User: The target is a response regulator from Deinococcus.

Target sequence: MKHRPMQLLMVDDNSEDVELFQRLFEEIAPEIEFSSATSAAQVLTLIGAGNRRLPDLILLDLKMPATDGHDLLAYLKARPELKPLPVVILSASDHEDDVFRAYHGLASAYLIKPTTHQGCRAMVETLHGFWQHVSFPHIRN

Starting minibinder: MRYIILEAGRDENGEVRVTKFEYDDNDNLTSEEELPKSDSYFKHAAPMFKVSGLKKLELRIPLN

Predicted complex (target, then binder):
């Protein structure tokens, strides 16, 4: 069986949130390779680098000043080589239009950012357990 | 690509309920089933729902 670290990309320009989730993933799931980007431009650079494997899971914030997260989601899902990548929205927004647009835009899930450390920990534990056991085509390698 | 949607929420008694919808390559619904608590998809979807902050969670999972 091939041993490849799961690669997770968090797209969020809030450094406090990124640092917290990075620390929690390092504690709970140290085998996961955690990376971050703060804009669509950084995501496109990471994905376009010829030497890099695509992420296995993308956590995408909708509300970034330089990037409309819905536009980035649409871009990823419009490209056949990227469409199978699971994109989970992780956003402070609980607005029904954002939830509807994300699902219609083919997000794998919509998760509202917790407001407590315990909530964030529970979310990381749950994401880790879920993605370990659910088959996705690009992860089966 | 075929896929499933897992829809999780609470019923009238406050219990978590998960329904699995299967779709073919043309987005046609081919199966709809309320999952028992013993089902593997139920066991993974229910915790995701509980941390989601939503009244209804949809999980989209591609199949091969």
């Amino acid at each position: 069986m091939k041993h490849r670290p799961m690669q997770l990309l968090m797209v969020d320009d809030n450094s406090e949130d990124v640092e917290l989730f990075q620390r929690l993933f390092e504690e709970i799931a140290p085998e996961i390779e955690f990376s971050s980007a703060t804009s669509a431009a950084q995501v496109l650079t990471l994905i376009g680098a010829g030497n890099r494997r695509l992420p296995d899971l993308i956590l995408l914030d909708l509300k970034m000043p330089a990037t409309d997260g819905h536009d980035l989601l649409a871009y990823l899902k419009a490209r056949p080589e990227l469409k199978p990548l699971p994109v989970v929205i992780l956003s402070a927004s609980d607005h029904e239009d954002d939830v509807f647009r994300a699902y219609h835009g083919l997000a794998s899930a919509y998760l509202i950012k917790p407001t407590t450390h315990q909530g964030c920990r529970a979310m990381v534990e749950t994401l880790h357990g879920f993605w370990q056991h659910v088959s996705f085509p690009h992860i089966r390698n | 690509m075929r896929y499933i949607i897992l829809e999780a929420g609470r019923d009238e008694n406050g219990e978590v309920r998960v329904t699995k919808f299967e779709y073919d390559d043309n987005d046609n619904l081919t199966s709809e089933e309320e999952l028992p608590k013993s089902d593997s998809y139920f066991k993974h979807a229910a915790p995701m729902f509980k941390v989601s902050g939503l009244k209804k969670l949809e999980l989209r999972i591609p199949l091969n």

Advisor: All the structures and effects discussed here are computed predictions, and none has been confirmed by experiment.

User: Round one combines L57E and I61V in the binder's fourth strand. Leu57 grazes the target's Tyr103, Ala109, Tyr110 and Leu111, while Ile61 rests on its Phe130 and Val134. What happens?

Advisor: Computed binding goes down sharply, and the binder has no reliable placement, so the starting design remains the running best. Glutamate may put a charge in nonpolar surroundings, and valine shortens a hydrophobic side chain, but their effects cannot be separated.

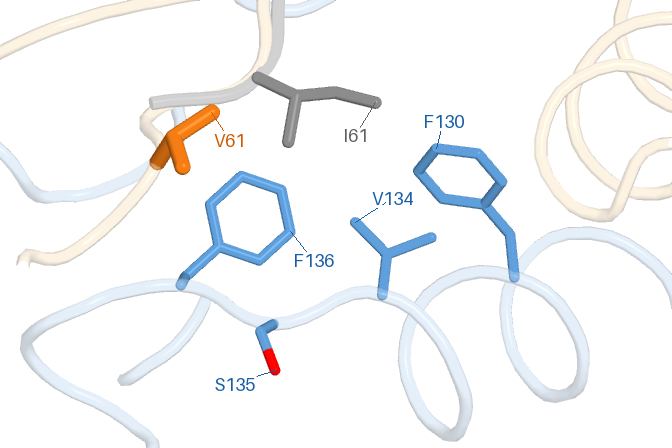
I61V, laid onto the earlier design's pose, near the target's Phe130, Val134 and Phe136, with the old side chain gray, the new one orange and target residues blue. Throughout, dashed lines are the polar contacts of just the one model drawn; the text counts only contacts that most of the models share.

User: What about P47H with L54W? The binder's Pro47, in its helix, brushes the target's Thr126, and its loop residue Leu54 lies against the target's Tyr110 and Ile112.

Advisor: The pair sends computed binding far down and leaves the docking uncertain, so neither is kept. Tryptophan could be too bulky for the space leucine fills, though the histidine may also contribute.

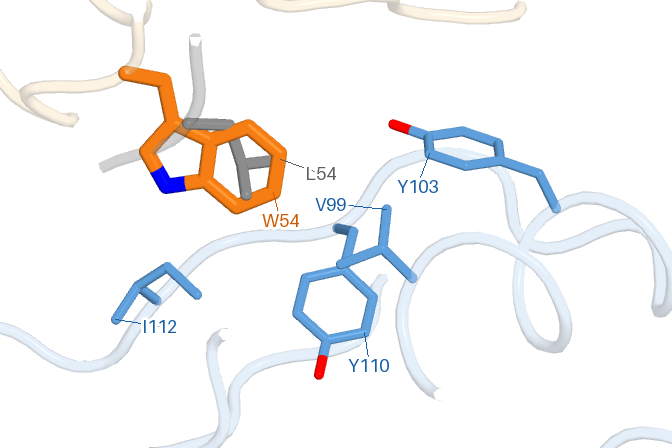
L54W beside the target's Val99, Tyr103, Tyr110 and Ile112.

User: Round three is L57F alone, replacing the leucine that only skims the target's Tyr103 and Ala109 through Leu111.

Advisor: Computed binding goes up, making this the running best. Phe57 settles against the target's Ala109, whose small side chain probably leaves room for a ring to reach a surface that leucine hardly meets. Elsewhere, the binder's His44 gains the target's Val134, while its Met48 loses the target's Trp131 and its Ile61 loses the target's Phe130.

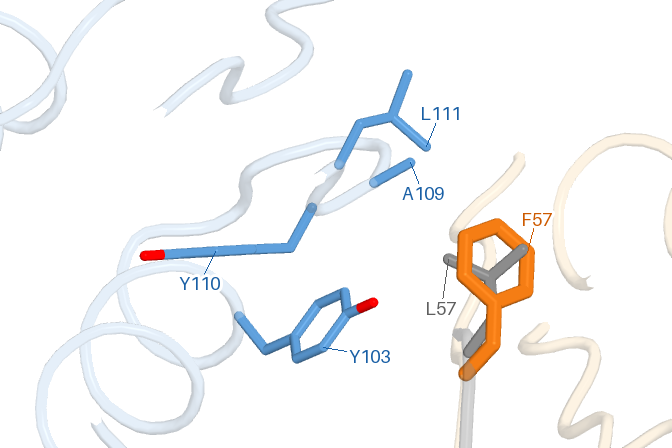
L57F among the target's Tyr103, Ala109, Tyr110 and Leu111.

User: How do G53W and L59W fare? The binder's loop residue Gly53 just reaches the target's Ile112, and its strand residue Leu59 leans on the target's Phe130.

Advisor: Computed binding goes down steeply, with no dependable complex, and the Phe57 design stays. Either large ring might crowd the interface, and losing glycine may also restrict the loop's shape.

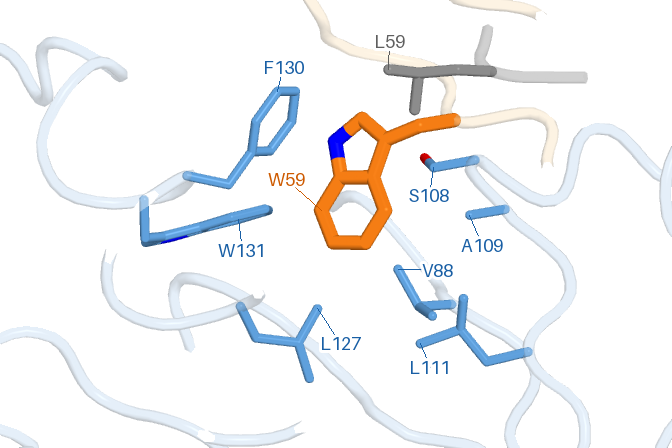
L59W near the target's Ala109, Leu111, Leu127, Phe130 and Trp131.

User: Round five pairs L54F with F57M. In the running best, Leu54 touches the target's Val99, Tyr110 and Ile112, and Phe57 covers its Ala109.

Advisor: There is a large drop in computed binding, and no trustworthy pose emerges. Both are discarded. The side chains remain hydrophobic, which suggests that shape matters at one or both positions.

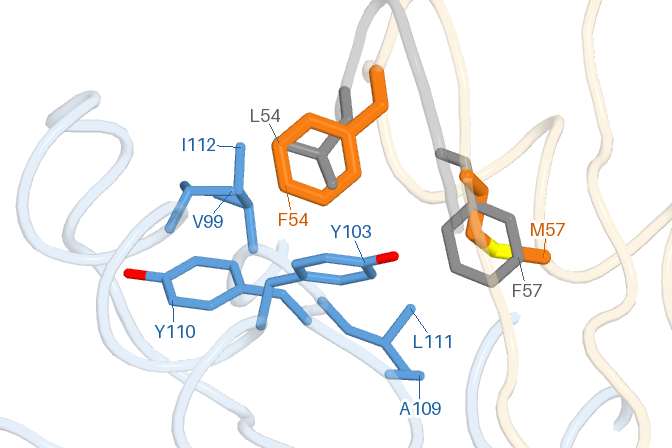
L54F and F57M with the target's Val99, Tyr103, Ala109, Tyr110 and Ile112.

User: And L54F with R60H? Leu54 has the same neighbours. The binder's Arg60, in the fourth strand, contacts the target's Leu106 and Ser108 and forms a backbone-to-backbone hydrogen bond with Ser108.

Advisor: Computed binding again goes far down, so the running best holds. Phe54 keeps leucine's partners, and Phe57 picks up the target's Leu111. His60 retains the Ser108 contact and backbone bond, adds another hydrogen bond there, and trades Leu106 for the target's Tyr103. Losing Leu106 may matter, but the contacts do not explain so large a fall.

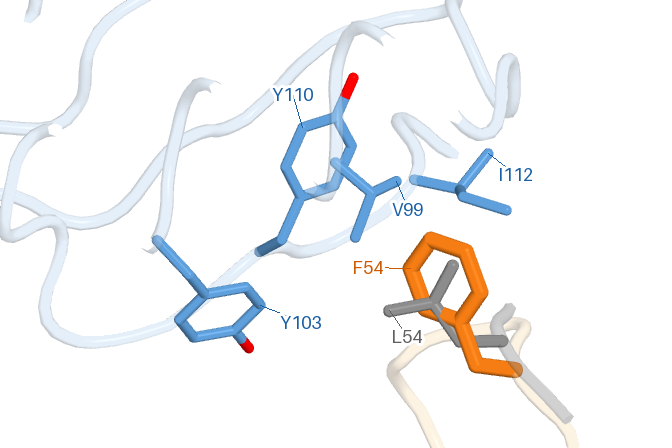
L54F against the target's Val99, Tyr103, Tyr110 and Ile112.

User: Round seven brings V51F and F57P. The binder's helical Val51 nestles against the target's Ala122, Met123 and Thr126, and Phe57 sits on the target's Ala109.

Advisor: Down goes computed binding, by a wide margin, and the binder's position becomes unclear. Neither carries forward. Phenylalanine may overfill valine's site, while proline removes the ring at 57 and tends to disrupt strands.

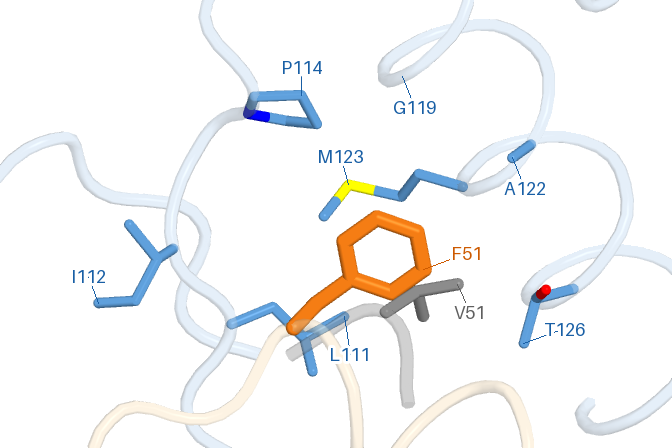
V51F near the target's Ala122, Met123 and Thr126.

User: What do S52L and L59R do? The backbone of the binder's helical Ser52 hydrogen-bonds to that of the target's Ile112, and Leu59 meets the target's Phe130.

Advisor: Computed binding goes down heavily, without a credible docked structure, and the pair is dropped. A larger residue at 52 could push the backbones apart, or arginine could bring charge into a hydrophobic patch.

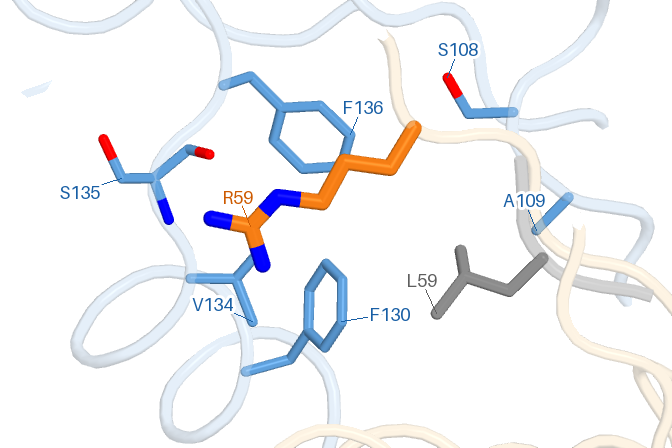
L59R, laid onto the earlier design's pose, near the target's Ser108, Ala109, Phe130 and Val134.

User: Round nine is P62V. The binder's Pro62, in the fourth strand, lies against the target's Phe136.

Advisor: This alone takes computed binding far down and leaves no reliable pose, so proline stays. Valine is similarly sized and nonpolar, suggesting that proline's rigid backbone, or the fit of its ring against an aromatic face, is what counts.

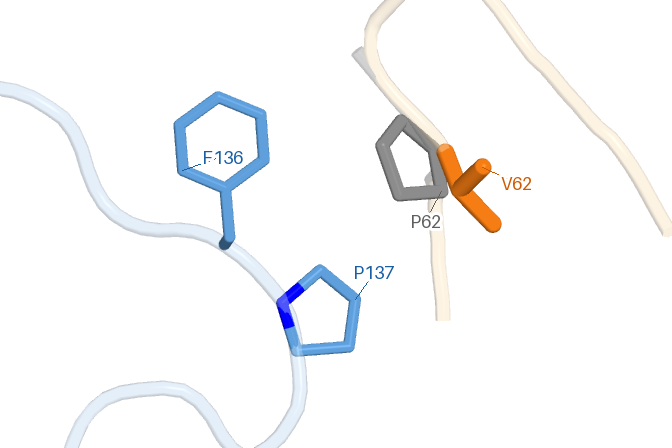
P62V, laid onto the earlier design's pose, beside the target's Phe136 and Pro137.

User: What about R60Q, replacing the arginine that touches the target's Leu106 and Ser108 and bonds to the Ser108 backbone?

Advisor: Computed binding goes down, and arginine is retained. Gln60 preserves the backbone bond, contacts the target's Tyr103 and hydrogen-bonds to its backbone. However, it no longer packs against Leu106 or Ser108, and the binder's Leu54 loses the target's Val99. The new bond apparently cannot make up for those losses.

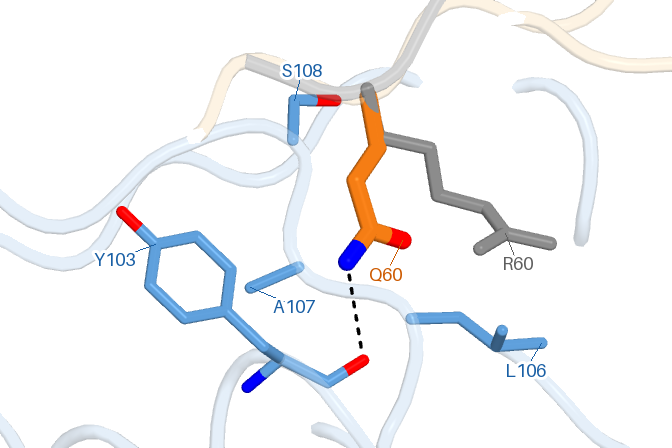
R60Q with the target's Tyr103, Leu106, Ala107 and Ser108.

User: Round eleven puts R60V at that same site by Leu106 and Ser108.

Advisor: With valine, too, computed binding goes down, leaving the running best unchanged. Val60 keeps both the contact and the backbone bond with Ser108 but misses Leu106, and Leu54 again loses Val99. Valine generally suits strands, but it probably lacks arginine's reach.

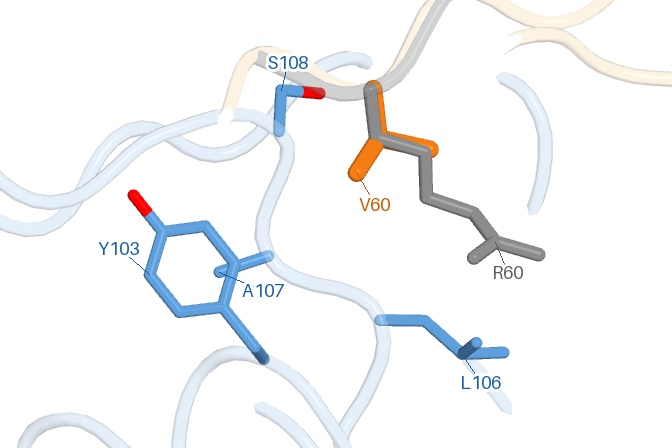
R60V near the target's Tyr103, Leu106, Ala107 and Ser108.

User: How about P47N with E58Q? Pro47 lightly touches the target's Thr126. The binder's strand residue Glu58 rests against the target's Tyr103, with a hydrogen bond involving the backbone.

Advisor: Computed binding goes up, and both join Phe57 in the running best. Asn47 still only brushes Thr126, and Gln58 keeps the same interactions with Tyr103, so the contacts offer no explanation. Removing a proline might relax the helix, or removing a negative charge might help, but neither substitution can be credited alone.

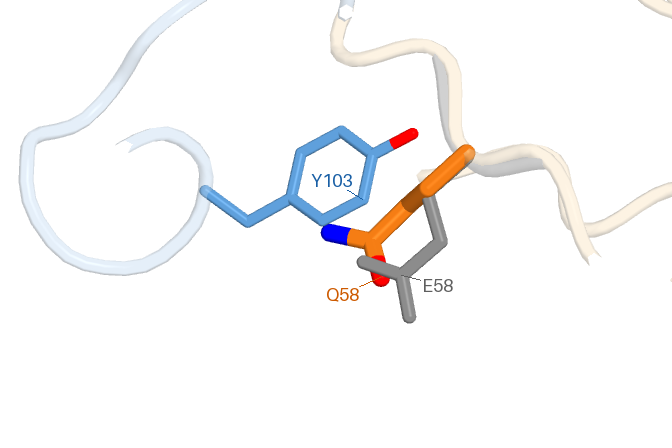
E58Q beside the target's Tyr103.

User: Round thirteen combines S52I and G53L. Ser52 makes its backbone bond to the target's Ile112, which Gly53 grazes.

Advisor: Computed binding goes down a long way, and the docking cannot be trusted, so both are set aside. This spot, where the binder's helix gives way to a loop, may need small residues to approach the target's strand.

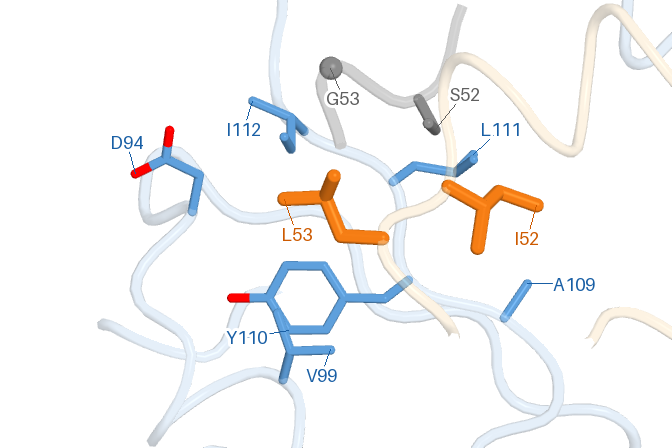
S52I and G53L near the target's Val99, Tyr110, Leu111 and Ile112.

User: What does R60Q do now that Asn47 and Gln58 are present? Arg60 still touches the target's Leu106 and Ser108.

Advisor: As before, computed binding goes down, and Arg60 stays. This time glutamine keeps only the backbone bond to Ser108. That bond evidently tolerates different side chains, so arginine's advantage probably lies in its own packing or charge.

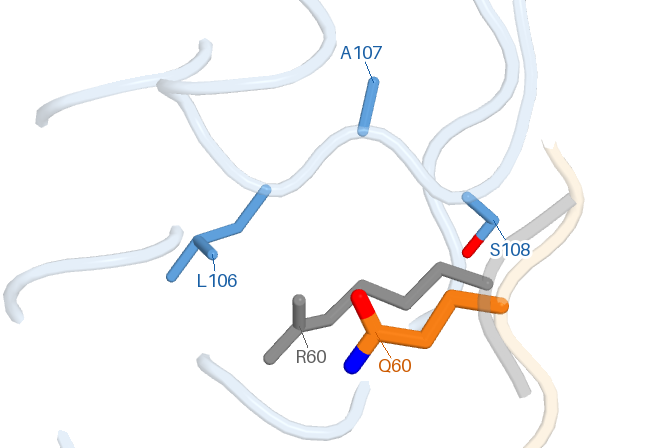
R60Q with the target's Leu106, Ala107 and Ser108.

User: Round fifteen is F57Y, adding a hydroxyl to the ring that sits on the target's Ala109.

Advisor: Computed binding goes down drastically, with no convincing placement, and Phe57 remains. Since the hydroxyl is the only difference, the ring's tip probably faces a tight or nonpolar space where an oxygen would clash or lack a hydrogen-bond partner.

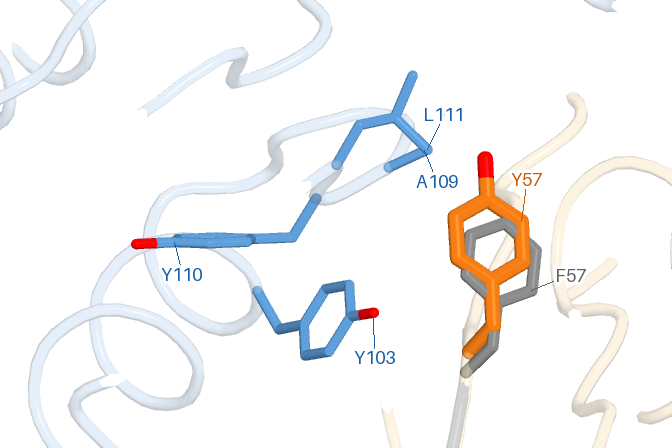
F57Y, laid onto the earlier design's pose, among the target's Tyr103, Ala109, Tyr110 and Leu111.

User: And R60F, in place of arginine's contacts with the target's Leu106 and Ser108?

Advisor: The ring brings computed binding down and is not kept. Phe60 holds the Ser108 contact and backbone bond, and the binder's Met48 picks up the target's Leu111. Yet Leu106 is lost, as with histidine, glutamine and valine, suggesting that bulk cannot replace a long, flexible, charged side chain.

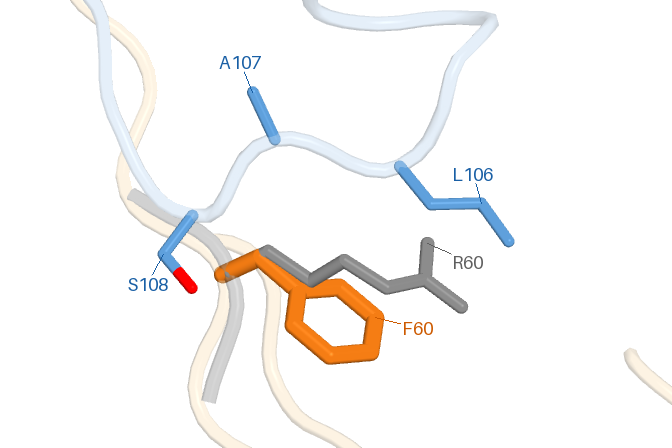
R60F beside the target's Leu106, Ala107 and Ser108.

User: Round seventeen pairs H44K with Q58K. The binder's helical His44 lies against the target's Phe130, His133 and Val134, and Gln58 touches and hydrogen-bonds with the target's Tyr103.

Advisor: Computed binding goes far down and the pose becomes doubtful, so the running best stands. Lysine may pack less well than histidine's flat ring, or positive charge may be unwelcome at either site.

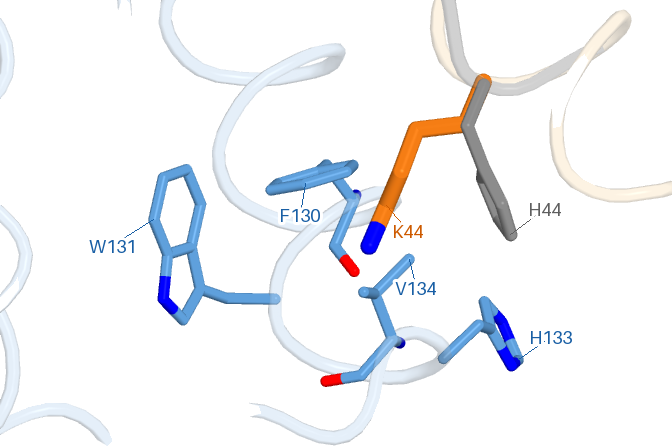
H44K, laid onto the earlier design's pose, near the target's Phe130, Trp131, His133 and Val134.

User: What about M48K? The binder's helical Met48 fits against the target's Thr126, Leu127 and Phe130.

Advisor: Computed binding goes down sharply, no reliable complex forms in the prediction, and methionine stays. Lysine is similarly long and flexible, so the likely cost is burying its charge against a largely hydrophobic helix face.

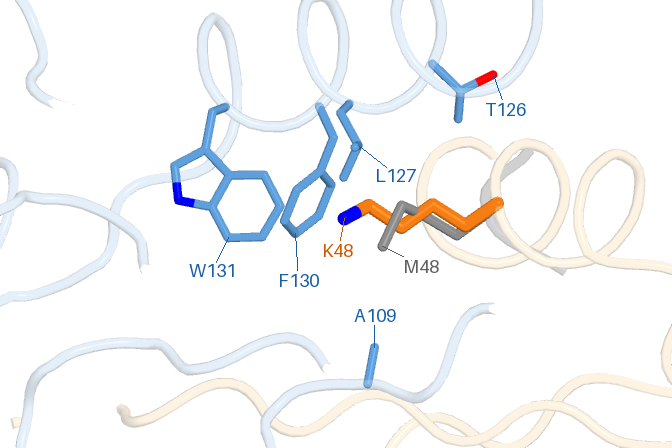
M48K, laid onto the earlier design's pose, near the target's Thr126, Leu127, Phe130 and Trp131.

User: Which design is best overall, and what does this target want?

Advisor: The best carries P47N, L57F and E58Q. Its computed binding is far above the starting design's, and its interface is predicted with confidence.

Final sequence: MRYIILEAGRDENGEVRVTKFEYDDNDNLTSEEELPKSDSYFKHAANMFKVSGLKKFQLRIPLN

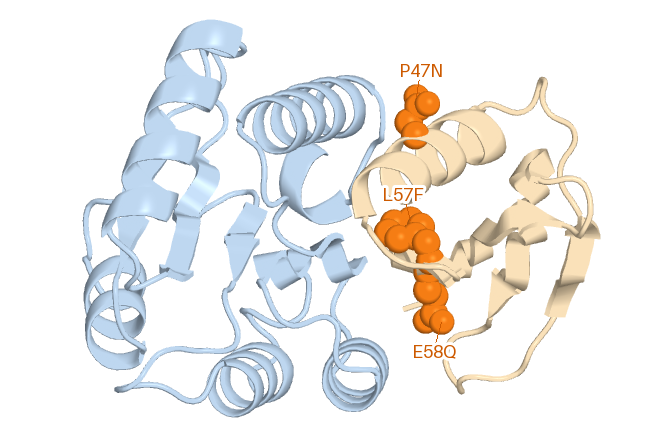
The final complex, with the target pale blue, the binder pale orange and the side chains that differ from the start as orange spheres.

The predictions favor a close, mostly hydrophobic fit. In the binder's helix, uncharged Met48 covers the target's Thr126, Leu127 and Phe130, flanked by His44's ring and the compact Val51. Small Ser52 and Gly53 accompany a backbone bond to the target's Ile112, and Leu54 meets the target's Val99, Tyr110 and Ile112.

Along the binder's strand, they favor a plain phenyl ring at 57 over the target's Ala109, arginine at 60 for the target's Leu106 and Ser108, and proline at 62 against the target's Phe136. Nonpolar Leu59 and Ile61 meet the target's Phe130, Val134 and Phe136. Polar, neutral Asn47 and Gln58 are favored as a pair.

The clearest things to avoid are lysine at 48, tyrosine at 57, valine at 62, and glutamine, valine or phenylalanine at 60, each of which lowers predicted binding alone. Extra bulk at 51 through 54 or at 59, and new charges at 44, 57 or 59, also look unfavorable, as does lysine at 58, though that evidence comes only from paired substitutions.